Mutating an antibody against a Nocardia nuclear transport factor 2 family protein

The target is a nuclear transport factor 2 family protein from Nocardia, possibly a single domain of it.

Target sequence: MAHSDRVEAYYELTQAKAQYCYNLDARDWGALAELMTEDVEFDVGDGDPRIPVLYGVENAIRMLRVSLAGSRSVHQVHTPLIDLDGDEARVVWTMHDRVIWEDGRSRTGYGHYRERWVRAEREWKLASLRLTRLITDLDRAPVTIYDMGDWTTRSTADI

Starting antibody Fv: VH: QVQLVESGGGVVQPGRSLRLSCAASGFTFSDYHMHWVRQAPGKGLEWVAVIDPIPNLKYYADSVKGRFTISRDNSKNTLYLQMNSLRAEDTAVYYCARDSRKGKTEPPGLAIWGQGTMVTVSS VL: DIQMTQSPSTLSASVGDRVTITCRASQSISKYLAWYQQKPGKAPKLLIYKASKLQSGVPLRFSGSGSGTEFTLTISSLQPDDFATYYCQQYLTTDTFGQGTKVEIK

The two are predicted to dock like this:
């Protein structure tokens, strides 16, 4: 595999995952859905047998929308481990999320997204995601929620 | 001969409860997500709830959340809607409908519907 | 919740007319939109899924288009059997139907 192909894939995958987190936090469900294959495999139960593996974009989006209803969130990912094989990539992101619900509940989580991405027509799409949490803090003291107007515009053009 | 047949509708007073049933035949019921959709007389369609095939995941419209419970018994090929604390605005024909299959990408959307059962909530 | 708004609410047309019904979503739903036909006293019938894909057995005069927030259902040459009420539904979260469009034959 050519060196330039690996660098290009690294840029594209990091951009795609950054966009995933941005769209999720903005509750832009349509834009989030565009980053997934239609048959995406979605496993966020972290070994809880009561939370099944979901198949299909609509099932994944429905779970995310319901789980984040009435909340503000920030999802962050960090420098990935990438195993690139042509038009497929296995990627591990260290992840950090903070979720604060209107009713005063909160969650801070640290763990990994373990993912498979596939490329078709020069577009990477998420084919599977498995969340594994290492550390979870529940109902920690609230922090100031910073609100500078409508940040949900999806564009680097705002910079 | 894929078929869904709703039952359990009737006339009840506000604050009371009803349980609707939907009997499925002609397909592997335990493979499919199932929905309830309602339609008030002379009004449009309103989605009510969905349940996954296992089941474990249930989602509700805001208008019924906390009052209605969707459930299923895969061994009896039957979908249920437990409706508590009924209000006049719950008066509608209630349809059950079949959605996508577990673990497969299929044409989504509600392709198979029952005939509906009427629920009237009035004093 | 994602709100779905249809227009027009009522439409009068003659057999052979081209009929277009519009549906708008309050936020992007990508292509996760379905169209249904309902006749009085009957359950709805699925016509179109994924914004543009015809359900099996639906006549070719029906077509759908759009993505994101704006979608259309088109009947290329209206037939007597097409007198009905039409609903759009987003199924990205399965939260919302449009309010319906009644198609009346002149």
């Amino acid at each position: 595999m050519a060196h330039s192909d690996r660098v290009e894939a690294y840029y594209e995958l990091t951009q795609a995952k950054a966009q995933y987190c941005y769209n999720l936090d903005a509750r832009d469900w349509g834009a989030l859905a565009e980053l997934m294959t239609e048959d995406v495999e979605f496993d966020v139960g972290d070994g809880d047998p009561r939370i099944p593996v979901l198949y299909g974009v609509e099932n994944a989006i429905r779970m995310l929308r319901v789980s984040l209803a009435g909340s503000r969130s920030v999802h962050q990912v960090h420098t990935p481990l990438i195993d690139l094989d042509g038009d497929e990539a296995r990627v591990v992101w260290t992840m950090h999320d903070r979720v604060i619900w209107e009713d005063g509940r909160s969650r801070t989580g640290y763990g990994h997204y373990r993912e498979r991405w596939v490329r078709a027509e020069r577009e990477w799409k998420l084919a599977s995601l498995r969340l594994t949490r290492l550390i979870t803090d529940l109902d920690r003291a609230p922090v100031t929620i910073y609100d500078m107007g409508d940040w949900t515009t999806r564009s680097t053009a705002d910079i | 001969q894929v078929q869904l047949v709703e039952s359990g509708g009737g006339v009840v007073q506000p604050g009371r409860s009803l349980r609707l049933s939907c009997a499925a035949s002609g397909f592997t019921f335990s493979d499919y997500h199932m929905h309830w959709v309602r339609q008030a007389p002379g009004k449009g369609l309103e989605w009510v709830a969905v349940i996954d095939p296992i089941p474990n995941l249930k989602y509700y419209a805001d208008s019924v959340k906390g009052r209605f419970t969707i459930s299923r018994d895969n061994s009896k090929n039957t979908l249920y809607l437990q409706m508590n604390s009924l209000r006049a605005e719950d008066t509608a024909v209630y349809y059950c409908a079949r959605d996508s299959r577990k673990g497969k990408t299929e044409p989504p959307g509600l392709a198979i519907w029952g005939q509906g059962t009427m629920v009237t909530v009035s004093s | 919740d994602i709100q779905m708004t249809q227009s027009p609410s009522t439409l009068s047309a003659s057999v052979g007319d081209r009929v277009t019904i519009t549906c708008r979503a309050s936020q992007s739903i990508s292509k996760y939109l379905a169209w249904y036909q309902q006749k009085p006293g009957k359950a709805p019938k699925l016509l179109i899924y994924k914004a543009s894909k015809l359900q099996s057995g639906v006549p070719l005069r029906f077509s759908g288009s759009g993505s994101g927030t704006e979608f259309t259902l088109t009947i290329s040459s209206l037939q007597p059997d097409d007198f009905a009420t039409y609903y759009c539904q987003q199924y990205l979260t399965t939260d919302t139907f449009g309010q319906g469009t009644k198609v009346e034959i002149k």

The site spans helical residues within Trp29–Glu34 and Val57–Val66, along with nearby loops. Antibody residues are marked VH or VL and numbered sequentially along each chain; unmarked residues are the target's. All structures and outcomes here are computed rather than measured, and real binding may differ. Each design is built on and compared with the baseline, the best design up to that point.

1. What does lysine in place of VH Tyr59 do, given that this CDR-H2 ring rests against Arg62, Met63 and Val66? Prediction: It is strongly deleterious and is dropped. The antibody can no longer be placed reliably, probably because lysine removes a broad nonpolar surface and brings positive charge near Arg62.

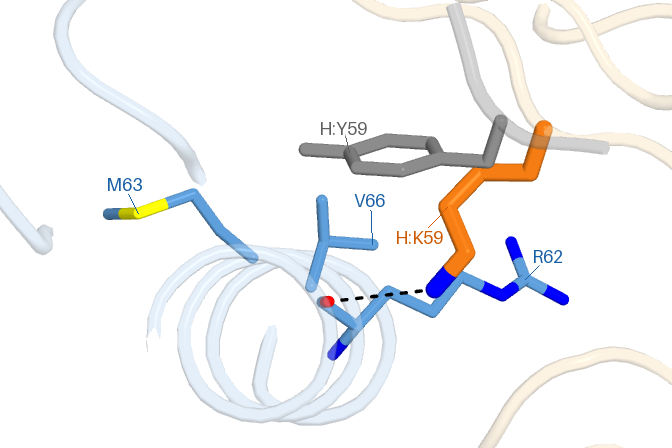
Lysine in place of VH Tyr59 beside Arg62, Met63 and Val66, with the old side chain gray, the new one orange and target residues blue. Dashes in these pictures mark polar contacts in a single prediction; the text goes by what most predictions agree on, which may be fewer bonds.

2. VH His33 in CDR-H1 grazes Asn59, and VH Pro108 in CDR-H3 grazes Glu58. What if phenylalanine replaces both? Prediction: The pair is deleterious, so the baseline stays. VH Phe33 meets Leu54, Asn59 and Arg62, while VH Phe108 finds no lasting partner. The contacts do not explain the decline.

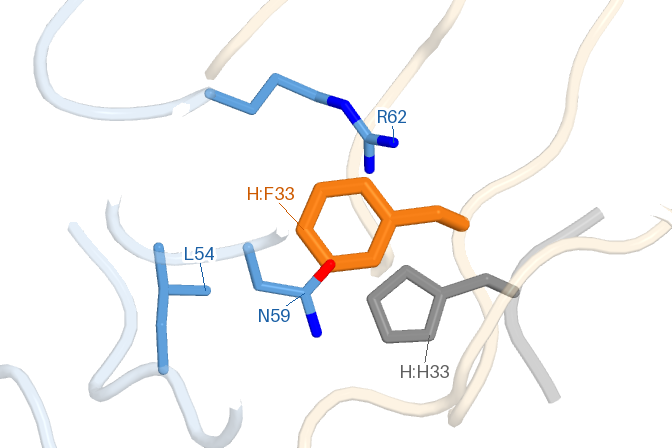
Phenylalanine in place of VH His33, with Leu54, Asn59 and Arg62.

3. How does valine fare in place of VL Leu92, which lies against Trp29 and Ile61 from CDR-L3? Prediction: Strongly deleterious, it leaves the binding mode uncertain and is discarded. Valine is shorter and branches next to the backbone, so it may fail to reach this hydrophobic patch.

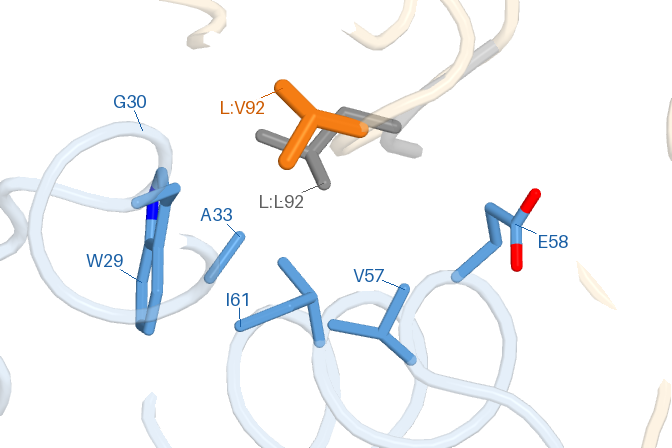
Valine in place of VL Leu92, with surrounding residues including Trp29 and Ile61.

4. VL Tyr32 in CDR-L1 contacts Ala33 and Val57. What follows from phenylalanine in its place? Prediction: The mutation is strongly deleterious and is not kept. No dependable complex emerges. Only a hydroxyl is removed, suggesting that a polar tip matters here, near Glu38 and Glu58.

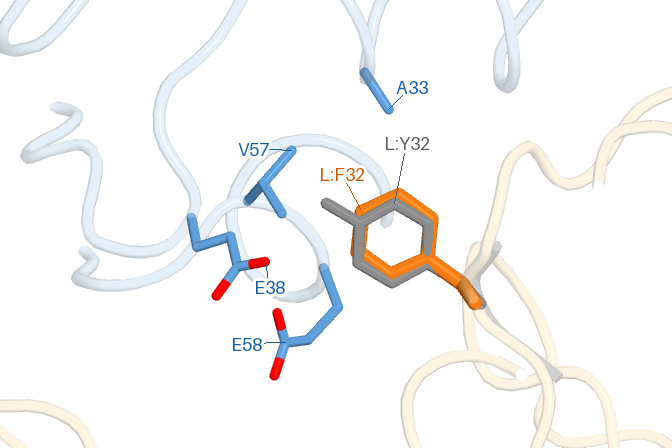
Phenylalanine in place of VL Tyr32, with Ala33, Glu38, Val57 and Glu58.

5. In CDR-L3, VL Thr93 leans on Arg65 and VL Asp95 has no stable contact. What about valine in place of the first and threonine in place of the second? Prediction: The result is neutral, leaving the baseline unchanged. VL Val93, shaped much like threonine, keeps Arg65 and adds Trp29, and VL Leu92 gains Ala33. VL Thr95 remains unengaged. The extra packing brings no evident advantage.

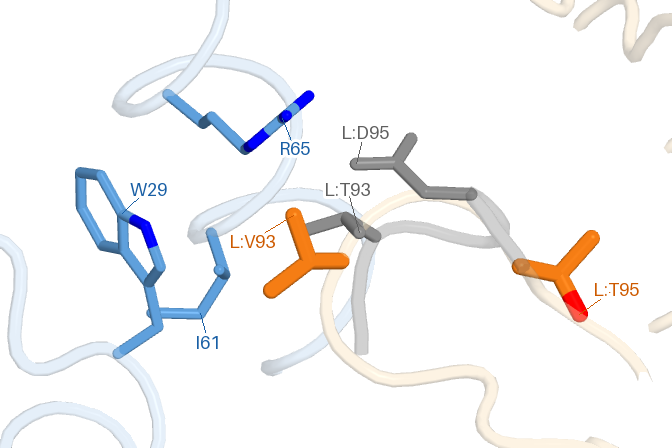
Valine in place of VL Thr93 and threonine in place of VL Asp95, with Trp29, Ile61 and Arg65.

6. What is the effect of tyrosine in place of VH Ser100, a CDR-H3 residue that only brushes Asn59? Prediction: It proves strongly deleterious and is set aside. The antibody's position becomes uncertain, perhaps because the large ring crowds the target or reshapes the loop.

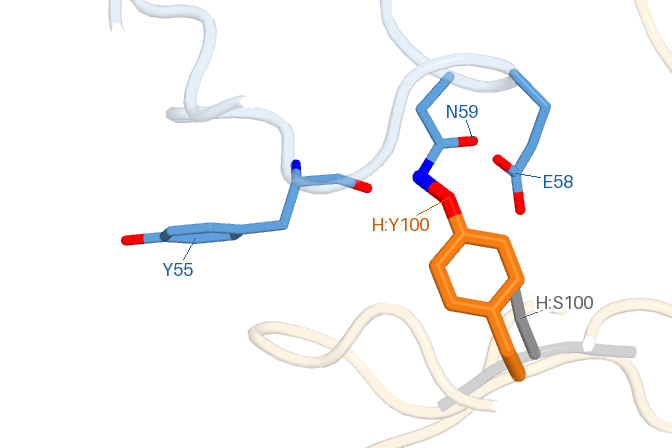
Tyrosine in place of VH Ser100, with Tyr55, Glu58 and Asn59.

7. VH Glu106 in CDR-H3 has no regular partner, while VL Tyr32 touches Ala33 and Val57. What happens with isoleucine and lysine in their respective places? Prediction: The combination is beneficial and becomes the baseline. VL Lys32 forms salt bridges with Glu38 and Glu58, while VH Ile106 makes no consistent contact. VL Tyr91 gains a backbone hydrogen bond to Arg62; VH Asn56 loses its bond to the Arg50 backbone, and VH Leu57 leaves Met63. Charge pairing is a plausible explanation, though neither mutation is tested alone.

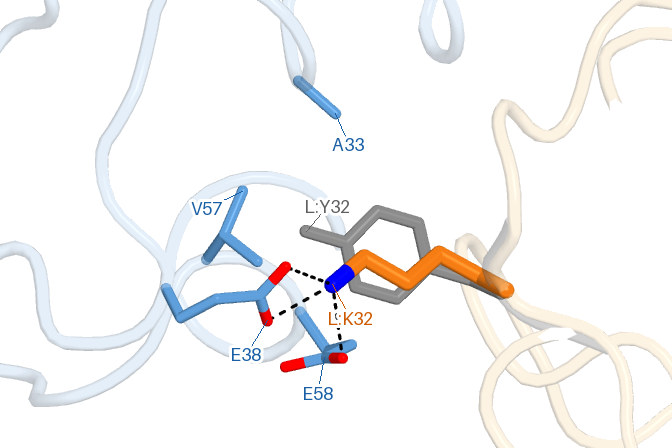
Lysine in place of VL Tyr32, with Ala33, Glu38, Val57 and Glu58.

8. VH His33 now hydrogen-bonds to Asn59, and VH Pro108 still skims Glu58. How does phenylalanine in place of both fare on this baseline? Prediction: The pair is again deleterious and is rejected. VH Phe33 touches Asn59 but cannot hydrogen-bond to it, a possible cost, and VH Phe108 stays unengaged.

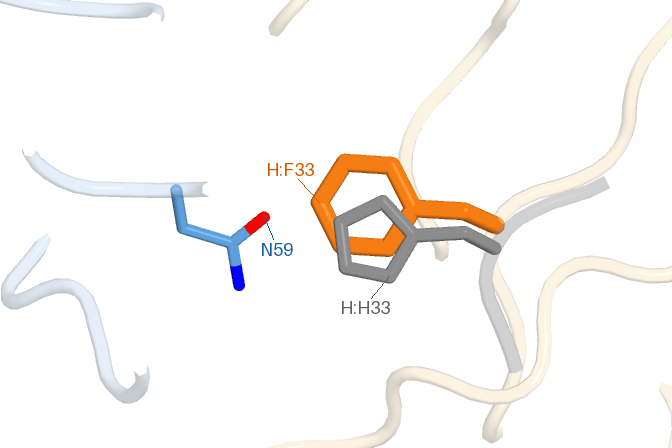
Phenylalanine in place of VH His33, with Asn59.

9. What comes of glycine in place of VH Pro107, a CDR-H3 residue without persistent target contact? Prediction: This mutation is beneficial and joins the baseline. Glycine has no steady partner either, so the effect is probably indirect: removing proline's backbone restraint may let neighboring residues settle against the target.

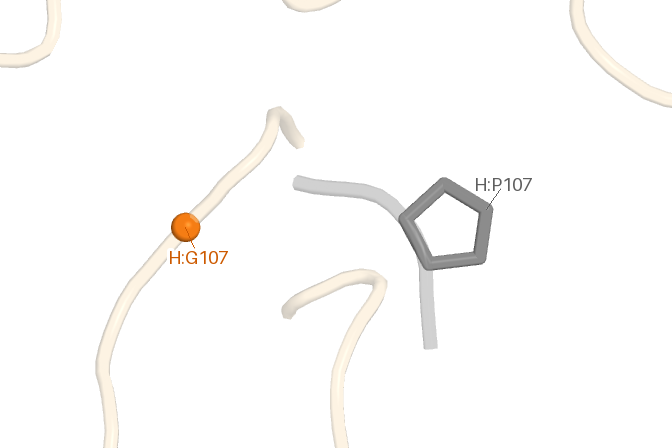
Glycine in place of VH Pro107, with the old binder laid onto the new pose and no target residue close enough to draw.

10. In CDR-L1, VL Gln27 lightly touches Arg27, Asp28 and Trp29, and VL Lys32 pairs with Glu38 and Glu58. What if glutamate replaces the glutamine and serine the lysine? Prediction: Together they are deleterious, and neither is retained. VL Glu27 disengages, and VL Ser32 keeps only Glu58, with a hydrogen bond. VL Lys50 gains a salt bridge to Glu58, and a backbone bond to Arg62 passes from VL Thr94 to VL Thr93. Making the loop more negative beside an acidic patch probably hurts.

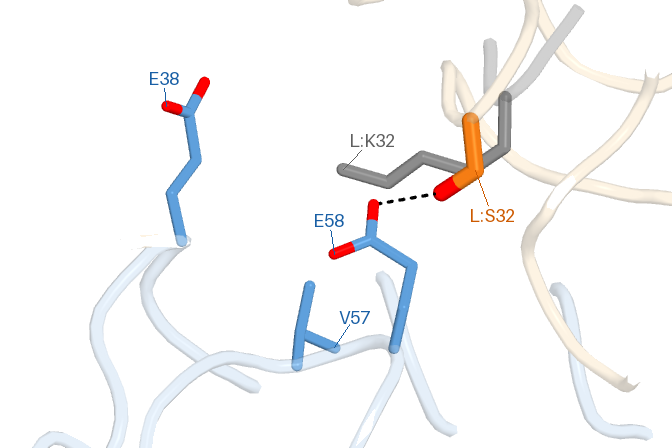
Serine in place of VL Lys32, with Glu38, Val57 and Glu58.

11. Consider arginine in place of VL Ser30, which touches Glu34, and tyrosine in place of VL Thr94, which makes a backbone hydrogen bond to Arg62. What results? Prediction: The design is strongly deleterious and goes no further. VL Arg30 forms salt bridges with Glu34 and Glu38 and bonds to the Ala33 backbone, but VL Tyr94 merely rests on Arg62. The lost bond may outweigh the gains, although either mutation could be responsible.

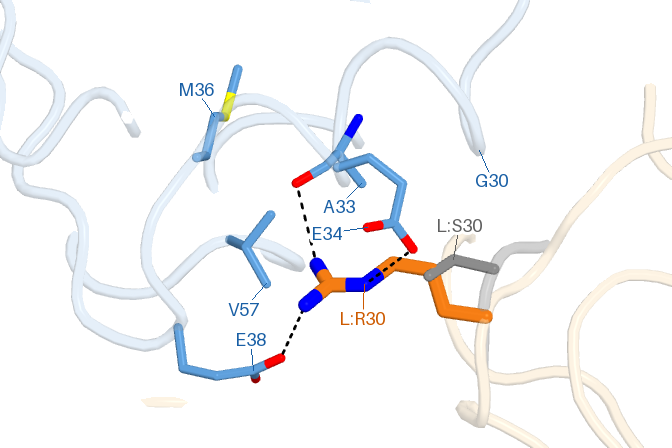
Arginine in place of VL Ser30, with nearby residues including Ala33, Glu34 and Glu38.

12. VH Ile106 now sits against Glu58 and Asn59, and VL Asp95 forms a salt bridge with Arg62. What do glutamate and tyrosine do in their respective places? Prediction: Their effect is strongly deleterious, so the baseline holds. VH Glu106 pairs with Arg62 but gives up isoleucine's packing, VL Tyr95 only leans on Arg62, and VL Thr94 loses its backbone bond. Apparently a salt bridge from VH does not make up for these losses.

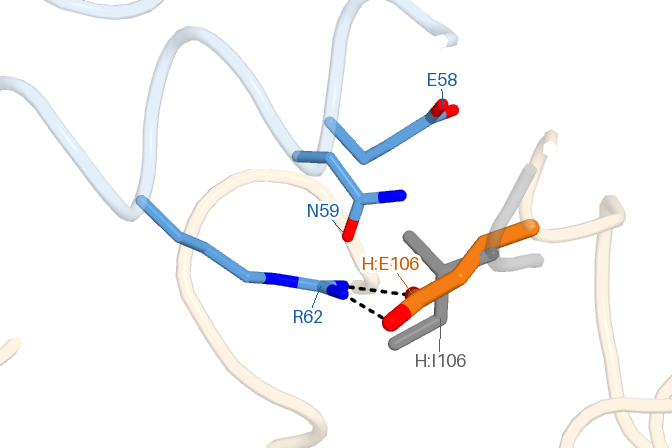
Glutamate in place of VH Ile106, with Glu58, Asn59 and Arg62.

13. In CDR-H2, VH Leu57 contacts Pro52 and Leu54, and VH Tyr59 contacts Arg62 and Val66. What about phenylalanine in place of the leucine and arginine in place of the tyrosine? Prediction: This strongly deleterious pair is dropped. VH Phe57 retains only Leu54, and VH Arg59 only Val66. VH Ile106 reaches Arg62, whose backbone bond from VL Thr94 moves to VL Thr93. As in design 1, positive charge near Arg62 may be unfavorable, and the lost Pro52 contact could contribute.

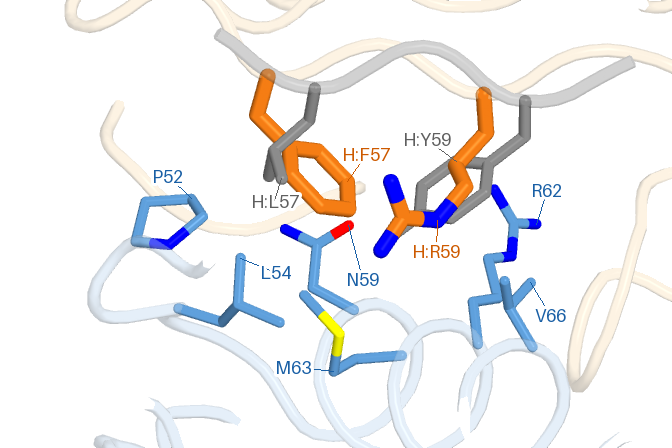
Phenylalanine in place of VH Leu57 and arginine in place of VH Tyr59, with residues including Pro52, Leu54, Arg62 and Val66.

14. What if histidine replaces both VH Ile106, against Glu58 and Asn59, and VL Asp95, paired with Arg62? Prediction: The change is deleterious and is not adopted. Both histidines hydrogen-bond to Arg62, as does VL Thr93 through a backbone bond, but the salt bridge and the packing against Asn59 disappear. Neutral hydrogen bonds seem an incomplete substitute.

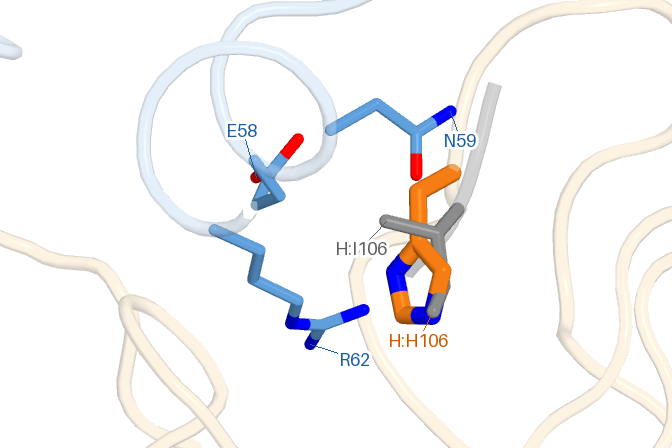
Histidine in place of VH Ile106, with Glu58, Asn59 and Arg62.

15. VH Tyr59 lies on Arg62 and Val66, and VH Ile106 on Glu58 and Asn59. How do lysine and leucine fare in their respective places? Prediction: The outcome is strongly deleterious, and both are discarded. No trustworthy arrangement is found. The lysine is the likelier cause, since it has this effect alone in design 1.

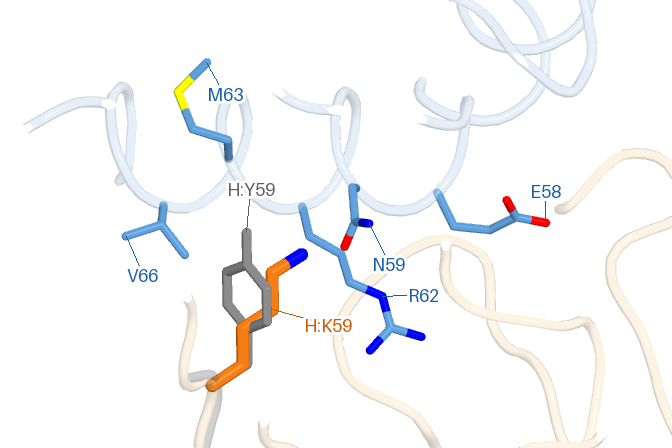
Lysine in place of VH Tyr59, with the variant laid onto the earlier design's pose near residues including Arg62, Met63 and Val66.

16. VH Lys104 in CDR-H3 rests on Tyr55 and makes a backbone hydrogen bond to Asn59. What does asparagine do in its place? Prediction: It is neutral, and lysine stays. Both contacts survive, suggesting that neither depends on the positive charge.

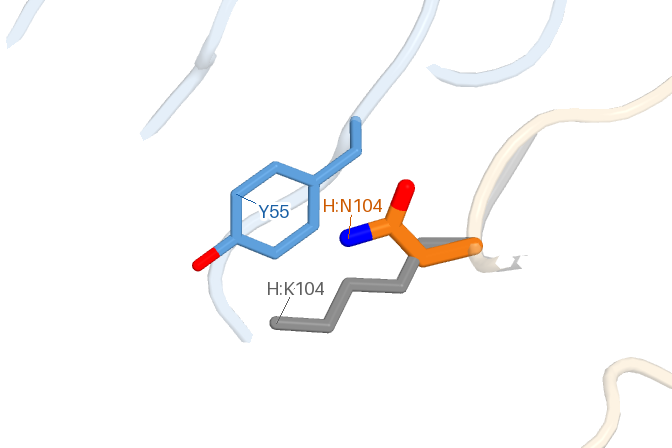
Asparagine in place of VH Lys104, with Tyr55.

17. VH Pro108 now lacks a stable contact, and VL Ser28 in CDR-L1 shares a backbone hydrogen bond with Gly30. What follows from phenylalanine and threonine in their respective places? Prediction: The pair is beneficial and is carried forward. VH Phe108 settles against Glu38, and VL Thr28 keeps the Gly30 bond while adding one to Asp28. VL Ser30 gains Gly30, and VH Thr105 loses Gly56. Unlike in designs 2 and 8, the ring finds a partner, perhaps helped by VH Gly107 or the retained VH His33. Either mutation may supply the gain.

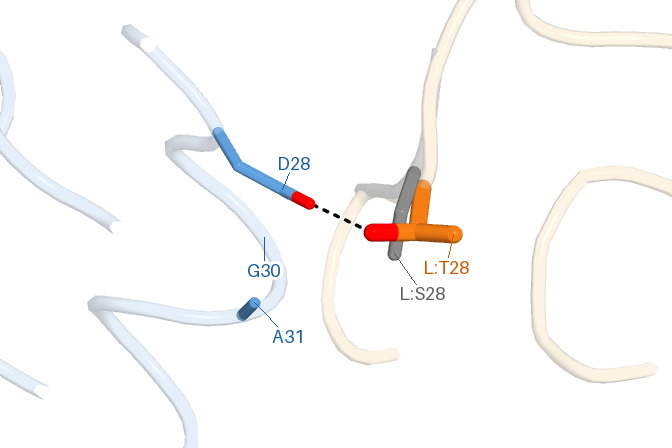
Threonine in place of VL Ser28, with Asp28, Gly30 and Ala31.

Design 17 is the best overall, predicted to be far better than the start, with a confidently modelled interface. It carries VH Ile106, Gly107 and Phe108, and VL Thr28 and Lys32.

Final sequence: VH: QVQLVESGGGVVQPGRSLRLSCAASGFTFSDYHMHWVRQAPGKGLEWVAVIDPIPNLKYYADSVKGRFTISRDNSKNTLYLQMNSLRAEDTAVYYCARDSRKGKTIGFGLAIWGQGTMVTVSS VL: DIQMTQSPSTLSASVGDRVTITCRASQTISKKLAWYQQKPGKAPKLLIYKASKLQSGVPLRFSGSGSGTEFTLTISSLQPDDFATYYCQQYLTTDTFGQGTKVEIK

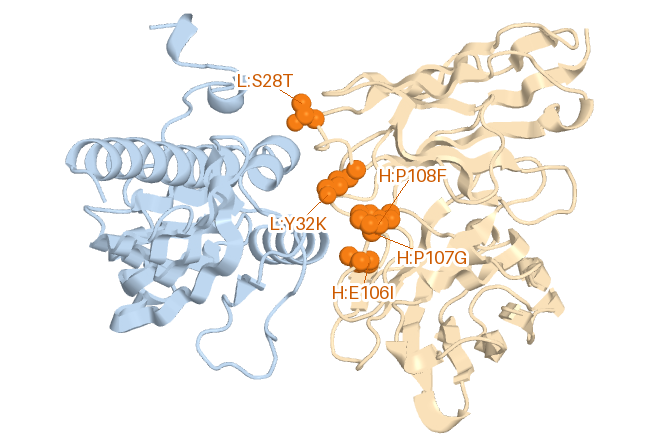
The final complex, with the target pale blue, the antibody pale orange and side chains that differ from the start as orange spheres.

For this target, the predictions favor an aromatic ring at VH 59 against Arg62 and Val66, leucine at VL 92 against Trp29 and Ile61, and a positive side chain at VL 32 between Glu38 and Glu58. They also favor a small residue at VH 100 and flexibility at VH 107. Evidence from paired mutations supports VL Thr94 and Asp95 beside Arg62, VH Ile106 on Glu58 and Asn59, VH Phe108 on Glu38, VH Leu57 on Pro52 and Leu54, and VL Thr28 at Asp28 and Gly30. They disfavor positive charge at VH 59, a shorter residue at VL 92, phenylalanine at VL 32 and bulk at VH 100. Less certainly, they disfavor phenylalanine at VH 33 and rings at VL 94 or 95, even where these bring new contacts.